The target was a DUF6488 family protein from Chitinimonas.

Target sequence: MKLWKQTLIGTLFALSTLAAHAHGNHGDEEPISKDGATARGNKVIEMLVDSKKLQLSWKMTSAKEISSRDTPNGPVWVVSYQNPAESDTAKRTLYIFLDDVGNYLGANHTGTL

Starting antibody Fv: VH: EVQLQESGPSLVKPSQTLSLTCSVTGDFSRRRAWSWIRKFPGNKLEYMGYITKKKDGGYHPSLKSRISITRDTSKNQHYLQLSSVTTEDTATYYCANGNRGYWGEGTLVTVSA VL: DIVLTQSPATLSVTPGDSVSLSCRASQSVVVLLHWYQQKSHESPRLLIKYIMRLLSGIPSRFSGSGSGTDFTLSINSVETEDFGMYFCQQSLLPGNTFGGGTKLEIK

In silico complex, binder last:
Amino acid sequence: MKLWKQTLIGTLFALSTLAAHAHGNHGDEEPISKDGATARGNKVIEMLVDSKKLQLSWKMTSAKEISSRDTPNGPVWVVSYQNPAESDTAKRTLYIFLDDVGNYLGANHTGTL
Amino acid sequence: EVQLQESGPSLVKPSQTLSLTCSVTGDFSRRRAWSWIRKFPGNKLEYMGYITKKKDGGYHPSLKSRISITRDTSKNQHYLQLSSVTTEDTATYYCANGNRGYWGEGTLVTVSA
Amino acid sequence: DIVLTQSPATLSVTPGDSVSLSCRASQSVVVLLHWYQQKSHESPRLLIKYIMRLLSGIPSRFSGSGSGTDFTLSINSVETEDFGMYFCQQSLLPGNTFGGGTKLEIK
Repeated sequence: MKLWKQTLIGTLFALSTLAAHAHGNHGDEEPISKDGATARGNKVIEMLVDSKKLQLSWKMTSAKEISSRDTPNGPVWVVSYQNPAESDTAKRTLYIFLDDVGNYLGANHTGTL
Repeated sequence: EVQLQESGPSLVKPSQTLSLTCSVTGDFSRRRAWSWIRKFPGNKLEYMGYITKKKDGGYHPSLKSRISITRDTSKNQHYLQLSSVTTEDTATYYCANGNRGYWGEGTLVTVSA
Repeated sequence: DIVLTQSPATLSVTPGDSVSLSCRASQSVVVLLHWYQQKSHESPRLLIKYIMRLLSGIPSRFSGSGSGTDFTLSINSVETEDFGMYFCQQSLLPGNTFGGGTKLEIK
């Protein structure tokens, strides 16, 4: 049985990005580090719980796996979280997608964007 | 500064293979994906495909049987091959990096008997 | 394939006008929608990634908005250098697609 979590609204997080205001005239913008991506993923978890998109138990989770995926539009960070409190195995893993500078792109339970 | 330049023949006969080269200057190591796009007469753009530093890639489904995108890291070059061309393949061909939106100047390729 | 429909096909305006260009997707592209400008005799230039992320060096009079299937590129107070073609692009599926374009021209 497949359960698709609707991709969460990424535009709210993108409105708060500082990337548009920094270093525009110096050529390429530097991607955030793996540690930076983890910190941004944790903040996205808080945002999703606070907006009632996720249960409170997700605030107690920590990033399990952090990877970078190359795309034609730049690298995408994929940060995964596991929540043992979810009884449905299909909903125990959450994948958070960030652009190269840490803007939230979306989240789902499949890891496919 | 990253610069892209397309090169290859401007005239190709039907049934032949169109071969184009994209030469990249500047900070090649920061660019992780390279795309080929073409613009038909009438201003229609078609995304043809891409290749990543990790050798992942994807092709437009309509071209999948005829297209090959490859790279030569030692020469900072990427290559497009499109087999069995017809007059409908007449277009301006661009190589591009979608992360920063750098496109080459484009090269017009005419397919004509 | 995801079809992107841009409207209007042509916008004729006077410098100083504010305009909105529409891009509608045949199915949700989430936030994976990008905007390009192509001036006459130039290569396309990326303006906006992921609906609203303005690229470095692009004037702040450009902005993007929308969600899911309906997206807008706005230009506040058009300048003479803004005339040209504007394309939206989606990158959700392996077969990325472009819209048909909107021509912004001087009236």

All the structures and changes in binding described here were computed, not measured.

Let's begin with H:N99R + L:R53S, where H: and L: mark the antibody's heavy and light chains, each numbered sequentially, and unprefixed residues are the target's. H:Asn99 lay against Gly74, while L:Arg53 formed salt bridges with Glu29, Asp99 and Asp100 and touched Val101. Predicted binding was greatly diminished, and the start remained the running best. No reliable pose emerged. Taking a positive charge away from that acidic patch was a plausible cause, though the substitutions were not separated.

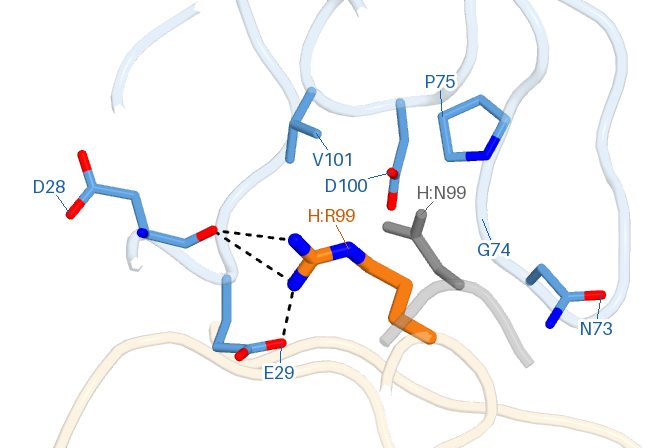
H:N99R near Gly74 and Asp100, with the old side chain in gray, the new one in orange and target residues in blue. In every panel, a dashed line is a polar contact in that particular model; the text follows the consensus of the predictions, so the two can differ.

In H:T52N + L:V30Q, the old threonine rested on Asp70 and the valine grazed Leu105. The pair weakened predicted binding. H:Asn52 hydrogen-bonded to Asp70, and L:Gln30 brushed Gly10 and Leu113. But the pose moved, H:Arg32 lost its packing and salt bridge with Asp70, and H:Arg100 lost its hydrogen bond to the Gly27 backbone. Those losses probably outweighed the new bond.

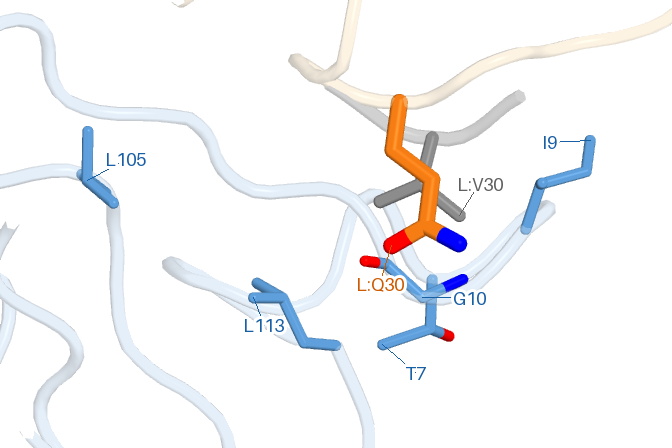
L:V30Q with Gly10, Leu105 and Leu113.

L:N96Y replaced an asparagine in CDR-L3 that only just reached Pro72. The computed call was essentially no change, and the mutant was not kept. The tyrosine packed against Pro72, as aromatic rings often do with proline. Perhaps offsetting that, backbone hydrogen bonds disappeared between H:Gly98 and Pro72 and between H:Arg100 and Gly27.

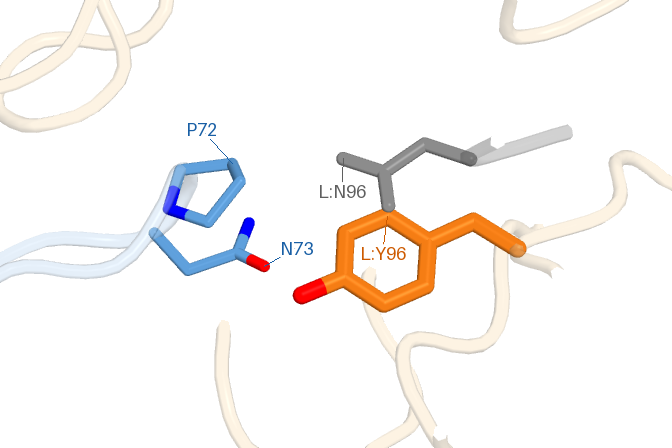
L:N96Y beside Pro72 and Asn73.

Nearby, L:L92F changed a leucine in faint contact with Leu113. It was a predicted loss for binding. The phenylalanine found no lasting contact, the pose shifted, and H:Arg100 again let go of Gly27. A rigid ring may have fitted this edge less well than leucine.

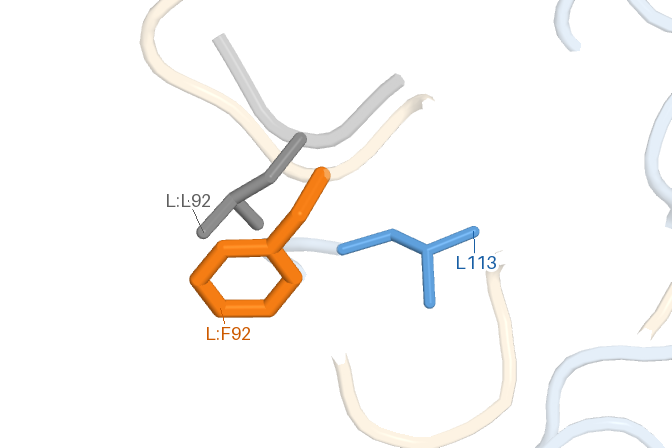
L:L92F with Leu113.

Next came L:V30F + L:M52S, at the valine skimming Leu105 and a methionine lying against Leu15. Checked in silico, it looked like a downgrade. L:Phe30 reached Leu113 in an altered pose, but L:Ser52 held nothing steadily, and the H:Arg100 bond to Gly27 was gone. Losing the methionine's hydrophobic contact may have cost more than the ring supplied.

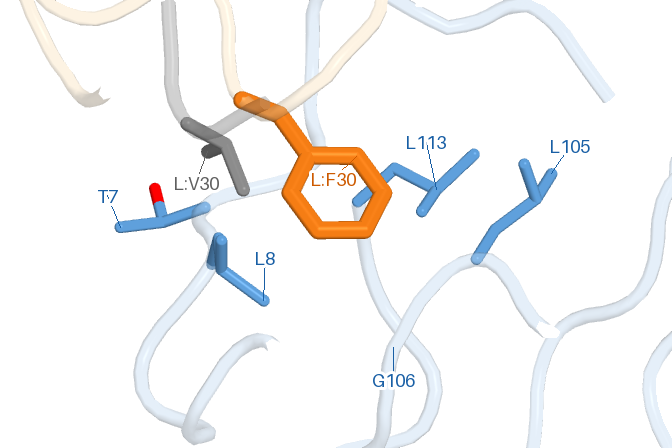
L:V30F with Leu105, Gly106 and Leu113.

Then L:Y50F + L:R53I + L:S56D was examined, all in CDR-L2. L:Tyr50 sat against Asp99 and Leu105, L:Arg53 engaged the acidic patch, and L:Ser56 grazed Gly24. Predicted binding was sharply diminished, and the complex could not be placed with confidence. Removing a positive charge and adding a negative one probably suited this acidic surface poorly, though the missing tyrosine hydroxyl could also have mattered.

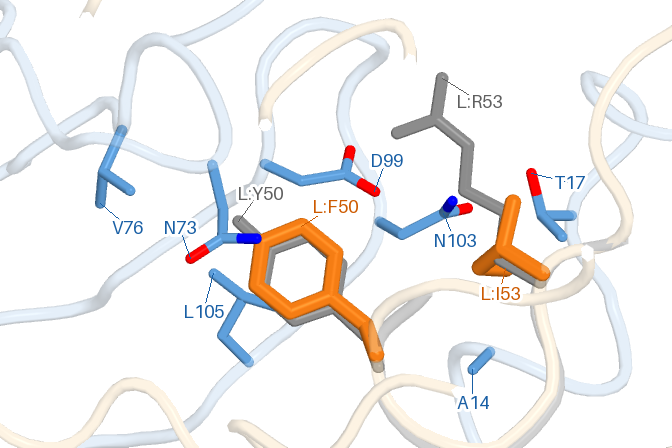
L:R53I and L:Y50F near Asp99, Asn103 and Leu105, with the mutant laid onto the earlier design's pose.

H:Y102H altered a CDR-H3 tyrosine with no persistent target contact. It had no appreciable effect on predicted binding, so the start was retained. The histidine also stayed clear of the target. The H:Arg100 bond to Gly27 vanished once more, suggesting that this bond was fragile and worth little by itself.

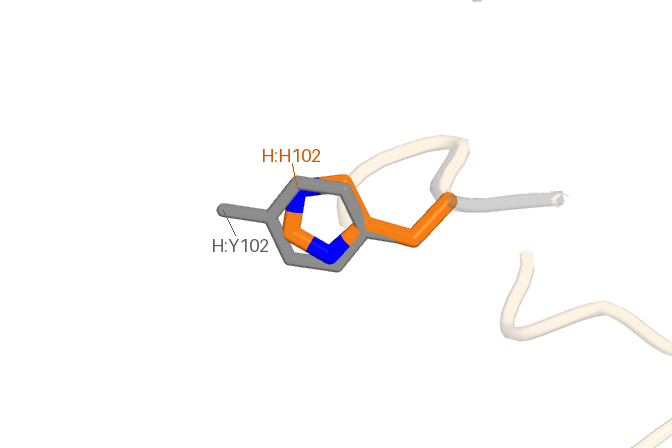
H:Y102H, with the old binder laid onto the new pose and no target residue close enough to draw.

H:R100Y changed that arginine itself. Besides bonding to Gly27, it packed against Asp28 and formed a salt bridge with it. The computed call was a large loss. The mutant had no trustworthy pose. Tyrosine could not replace the charge pairing, which was probably the more valuable part of the arginine's role at this stage.

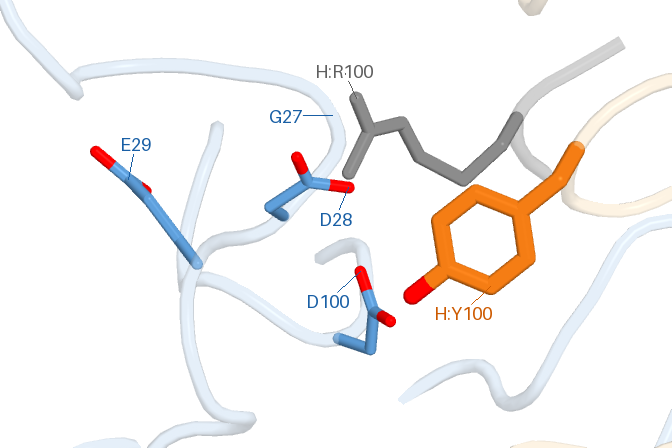
H:R100Y near Gly27, Asp28 and Glu29.

In H:K53R + L:V31A + L:N96Y, the lysine barely reached Asp70, the valine rested on Leu105, and the asparagine skimmed Pro72. This was a predicted gain for binding, and all three substitutions entered the new running best. In a shifted pose, H:Arg53 formed a salt bridge with Asp70, L:Ala31 kept the Leu105 contact, and L:Tyr96 lay against Pro72. The tyrosine alone had been neutral, so the benefit probably required the new salt bridge, the smaller side chain at Leu105, or some combination.

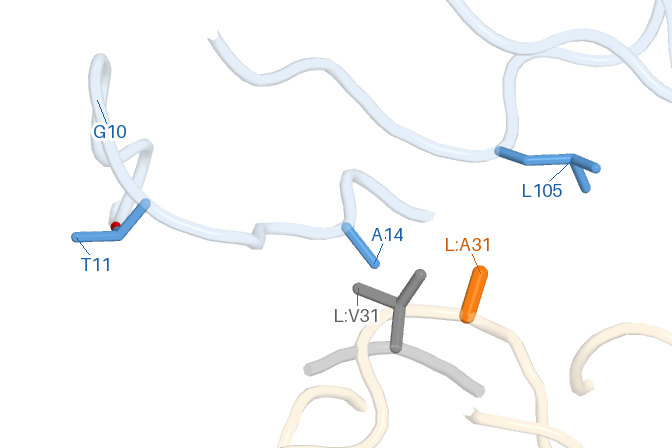
L:V31A with Ala14 and Leu105.

On that background, L:R53Y changed only the arginine that paired with Glu29, Asp99 and Asp100 and touched Val101. In silico, it looked like a severe downgrade. The tyrosine packed on Asn103 and hydrogen-bonded to the Tyr104 backbone, but the salt bridges were gone. As the pose moved, L:Ala31 left Leu105 and L:Lys49 lost its bond to the Asn73 backbone. This was the clearest sign that the acidic patch called for a positive partner here.

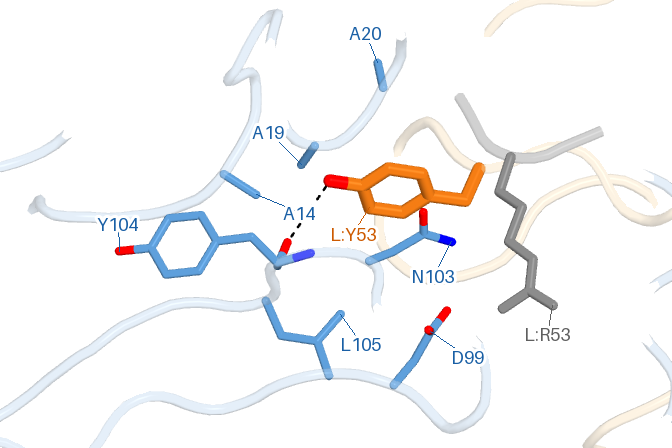
L:R53Y with Asp99, Asn103 and Tyr104.

L:S91E was examined next, at a serine that hydrogen-bonded to Asn73. Predicted binding was greatly diminished. Yet the glutamate kept a hydrogen bond to Asn73 and added packing, so the contacts did not explain the result. One possibility was the cost of burying a larger, charged group beside this loop.

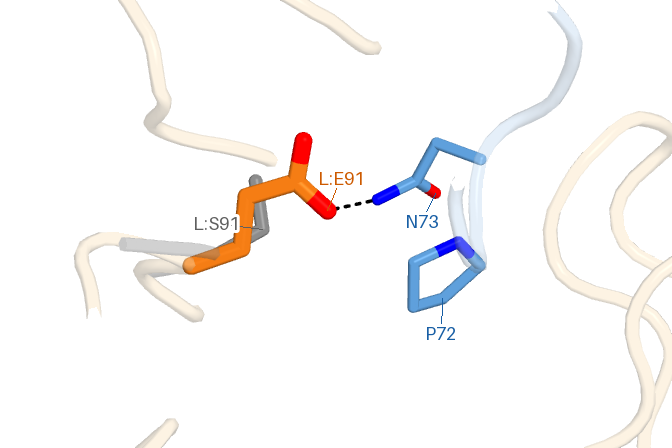
L:S91E beside Pro72 and Asn73.

L:V30A trimmed a CDR-L1 valine that, in the running best, lay against Ala14. It improved predicted binding and was carried forward. The alanine only brushed Ile9, Gly10, Leu105 and Gly106. In the adjusted pose, however, neighboring L:Ala31 made a backbone-to-backbone hydrogen bond with Leu105, and L:Tyr50 gained packing on Asn73. Removing valine's branch near the backbone may have let the loop settle against the target's strand.

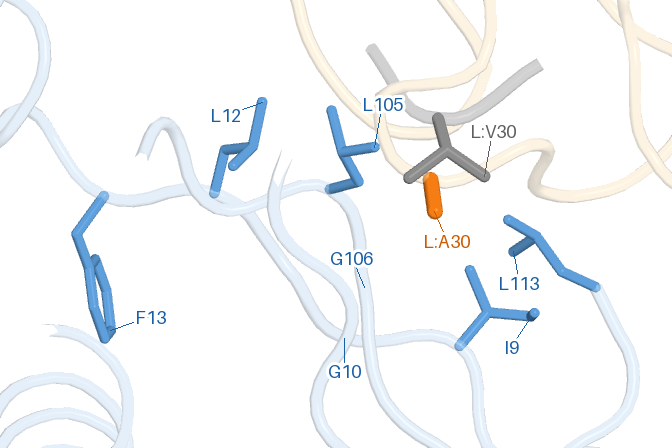
L:V30A with Ile9, Gly10, Leu105 and Gly106.

H:T52I + L:Y50D replaced the threonine on Asp70 and the tyrosine that now contacted Asn73, Asp99 and Leu105. The computed call was a heavy loss. No dependable pose was found. Aspartate gave up a broad ring and would have put negative charge near Asp99, while isoleucine offered Asp70 nothing polar. Either could have contributed.

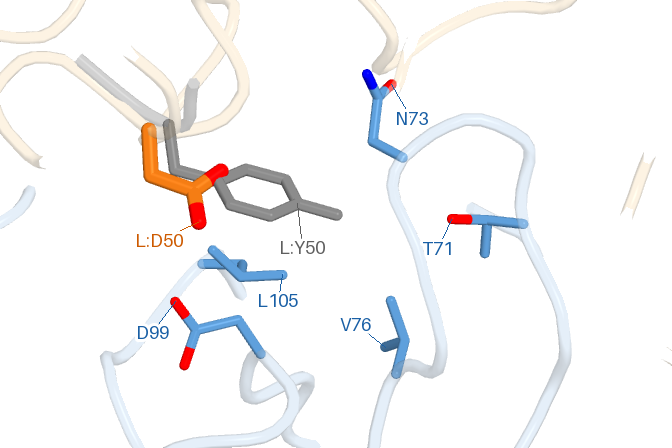
L:Y50D near Asn73, Asp99 and Leu105, with the mutant laid onto the earlier design's pose.

H:A33I + L:A30V + L:Y50R changed an alanine resting on Pro72, the alanine skimming Leu105 and Gly106, and that same tyrosine. It was a large predicted loss for binding, and the placement was too uncertain to read contacts. The mutant reversed a favorable substitution, removed the ring and may have crowded Pro72. Any attraction between the new arginine and Asp99 was apparently not enough.

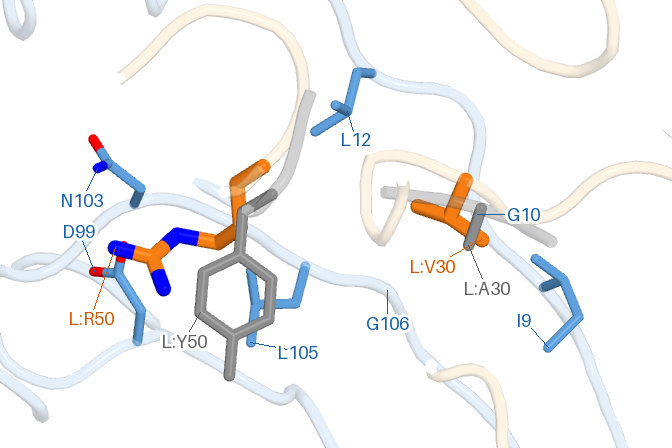
L:Y50R and L:A30V near Asp99, Leu105 and Gly106, with the mutant laid onto the earlier design's pose.

In H:N99K + L:A30L, the asparagine shared a backbone hydrogen bond with Pro72 and touched Asn73 and Gly74, while the alanine had only its light contacts. Checked in silico, the pair looked like an upgrade, and it became the running best. H:Lys99 formed a salt bridge with Asp100, and L:Leu30 packed on Gly106. The pose shifted, bringing L:Leu92 onto Leu113 and taking L:Ser56 off Gly27. Both charge pairing and added packing plausibly helped. Leucine branches farther from the backbone than valine, which might explain why it could be accommodated.

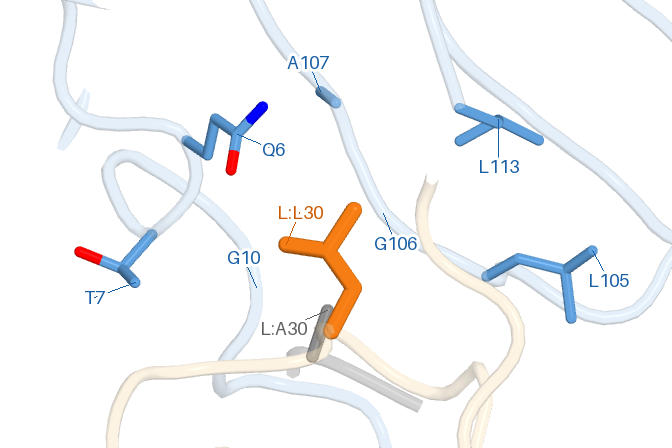
L:A30L with Leu105, Gly106 and Leu113.

Then H:G98L was examined, at a glycine just within reach of Pro72. Predicted binding was diminished. The leucine packed against Pro72 and Asn73, and the pose rearranged: H:Lys99 met Pro75, L:Leu93 met Pro72, and L:Tyr96 hydrogen-bonded to Asn73. But H:Ala33 and H:Tyr47 lost Pro72, and H:Thr52 lost Asp70. The added bulk seemed to push the target's loop out of its seat on the heavy chain.

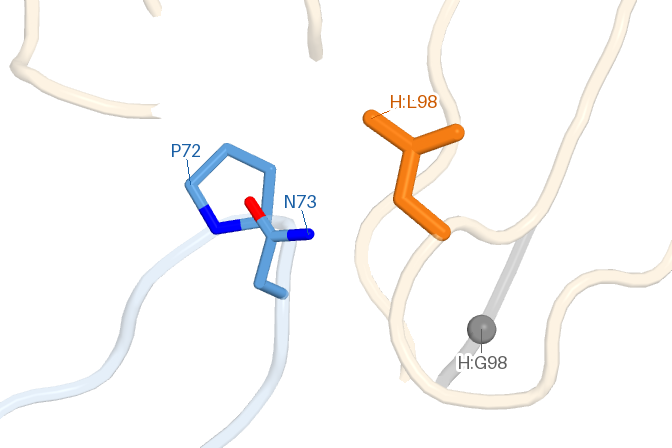
H:G98L beside Pro72 and Asn73, with the old binder laid onto the new pose.

L:M52S + L:L93Q replaced the methionine, now against Ser16, and a leucine that packed on Leu113 and shared a backbone hydrogen bond with it. The pair weakened predicted binding. The serine made no stable contact, and the glutamine merely grazed Leu113. L:Leu92 also came off Leu113, and H:Ala33 off Pro72. The polar replacements probably gave up useful packing, though their separate shares were unknown.

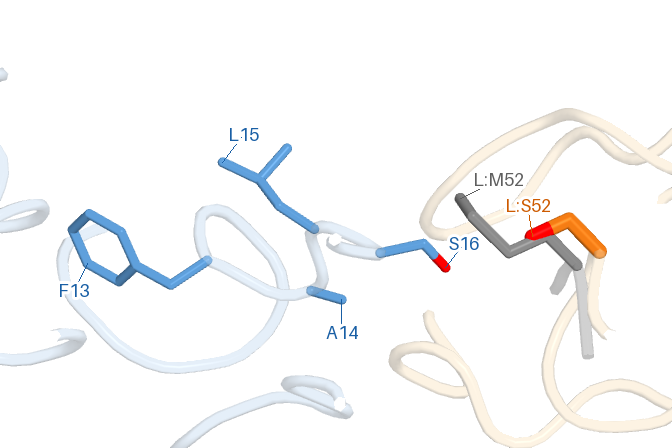
L:M52S with Leu15 and Ser16.

The best design overall therefore carried H:K53R + H:N99K + L:V30L + L:V31A + L:N96Y. It was predicted to bind far better than the start, with a confidently modelled interface.

Final Fv: VH: EVQLQESGPSLVKPSQTLSLTCSVTGDFSRRRAWSWIRKFPGNKLEYMGYITRKKDGGYHPSLKSRISITRDTSKNQHYLQLSSVTTEDTATYYCANGKRGYWGEGTLVTVSA VL: DIVLTQSPATLSVTPGDSVSLSCRASQSVLALLHWYQQKSHESPRLLIKYIMRLLSGIPSRFSGSGSGTDFTLSINSVETEDFGMYFCQQSLLPGYTFGGGTKLEIK

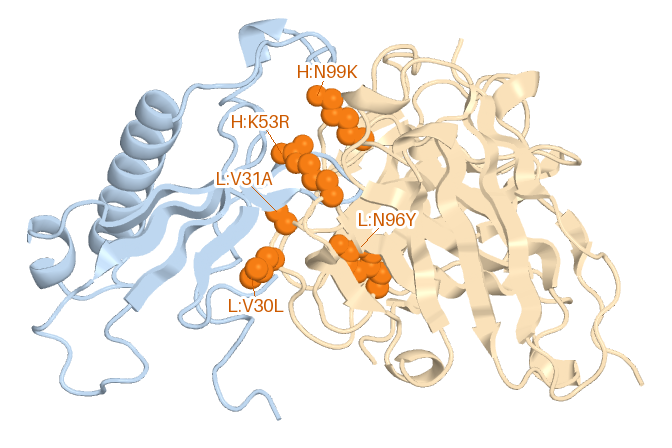
The whole final complex, with the target in pale blue, the binder in pale orange and side chains that differ from the start as orange spheres.

So what did this target want? First, the predictions favored positive side chains facing its acidic residues: L:Arg53 at Asp99 and Asp100, H:Lys99 at Asp100, and H:Arg32 at Asp70, with H:Thr52 alongside. Every mutant lacking L:Arg53 was predicted to bind far worse. Replacing H:Arg100 was also costly early on, although neither it nor H:Arg53 showed a firm contact in the final model.

Second, they favored a snug seat for the loop bearing Pro72 and Asn73. H:Tyr47, H:Tyr50, L:Tyr96 and the small H:Ala33 surrounded the proline, while L:His34 and L:Lys49 hydrogen-bonded to the asparagine. L:Tyr50 spanned Asn73, Asp99 and Leu105, and no mutant replacing it kept a reliable pose, though each carried other substitutions.

Third, they favored aliphatic side chains along Leu105, Gly106 and Leu113. These were L:Leu30, L:Leu32, L:Leu92 and L:Leu93, together with L:Ala31 and its backbone bond to Leu105. L:Met52 added packing at Ser16.

The predictions argued against removing positive charge from the acidic patch, placing bulk at H:98 or glutamate at L:91, putting phenylalanine at L:92, and trading nonpolar packing for polar groups. New contacts tended to pay off only when the existing anchors stayed in place.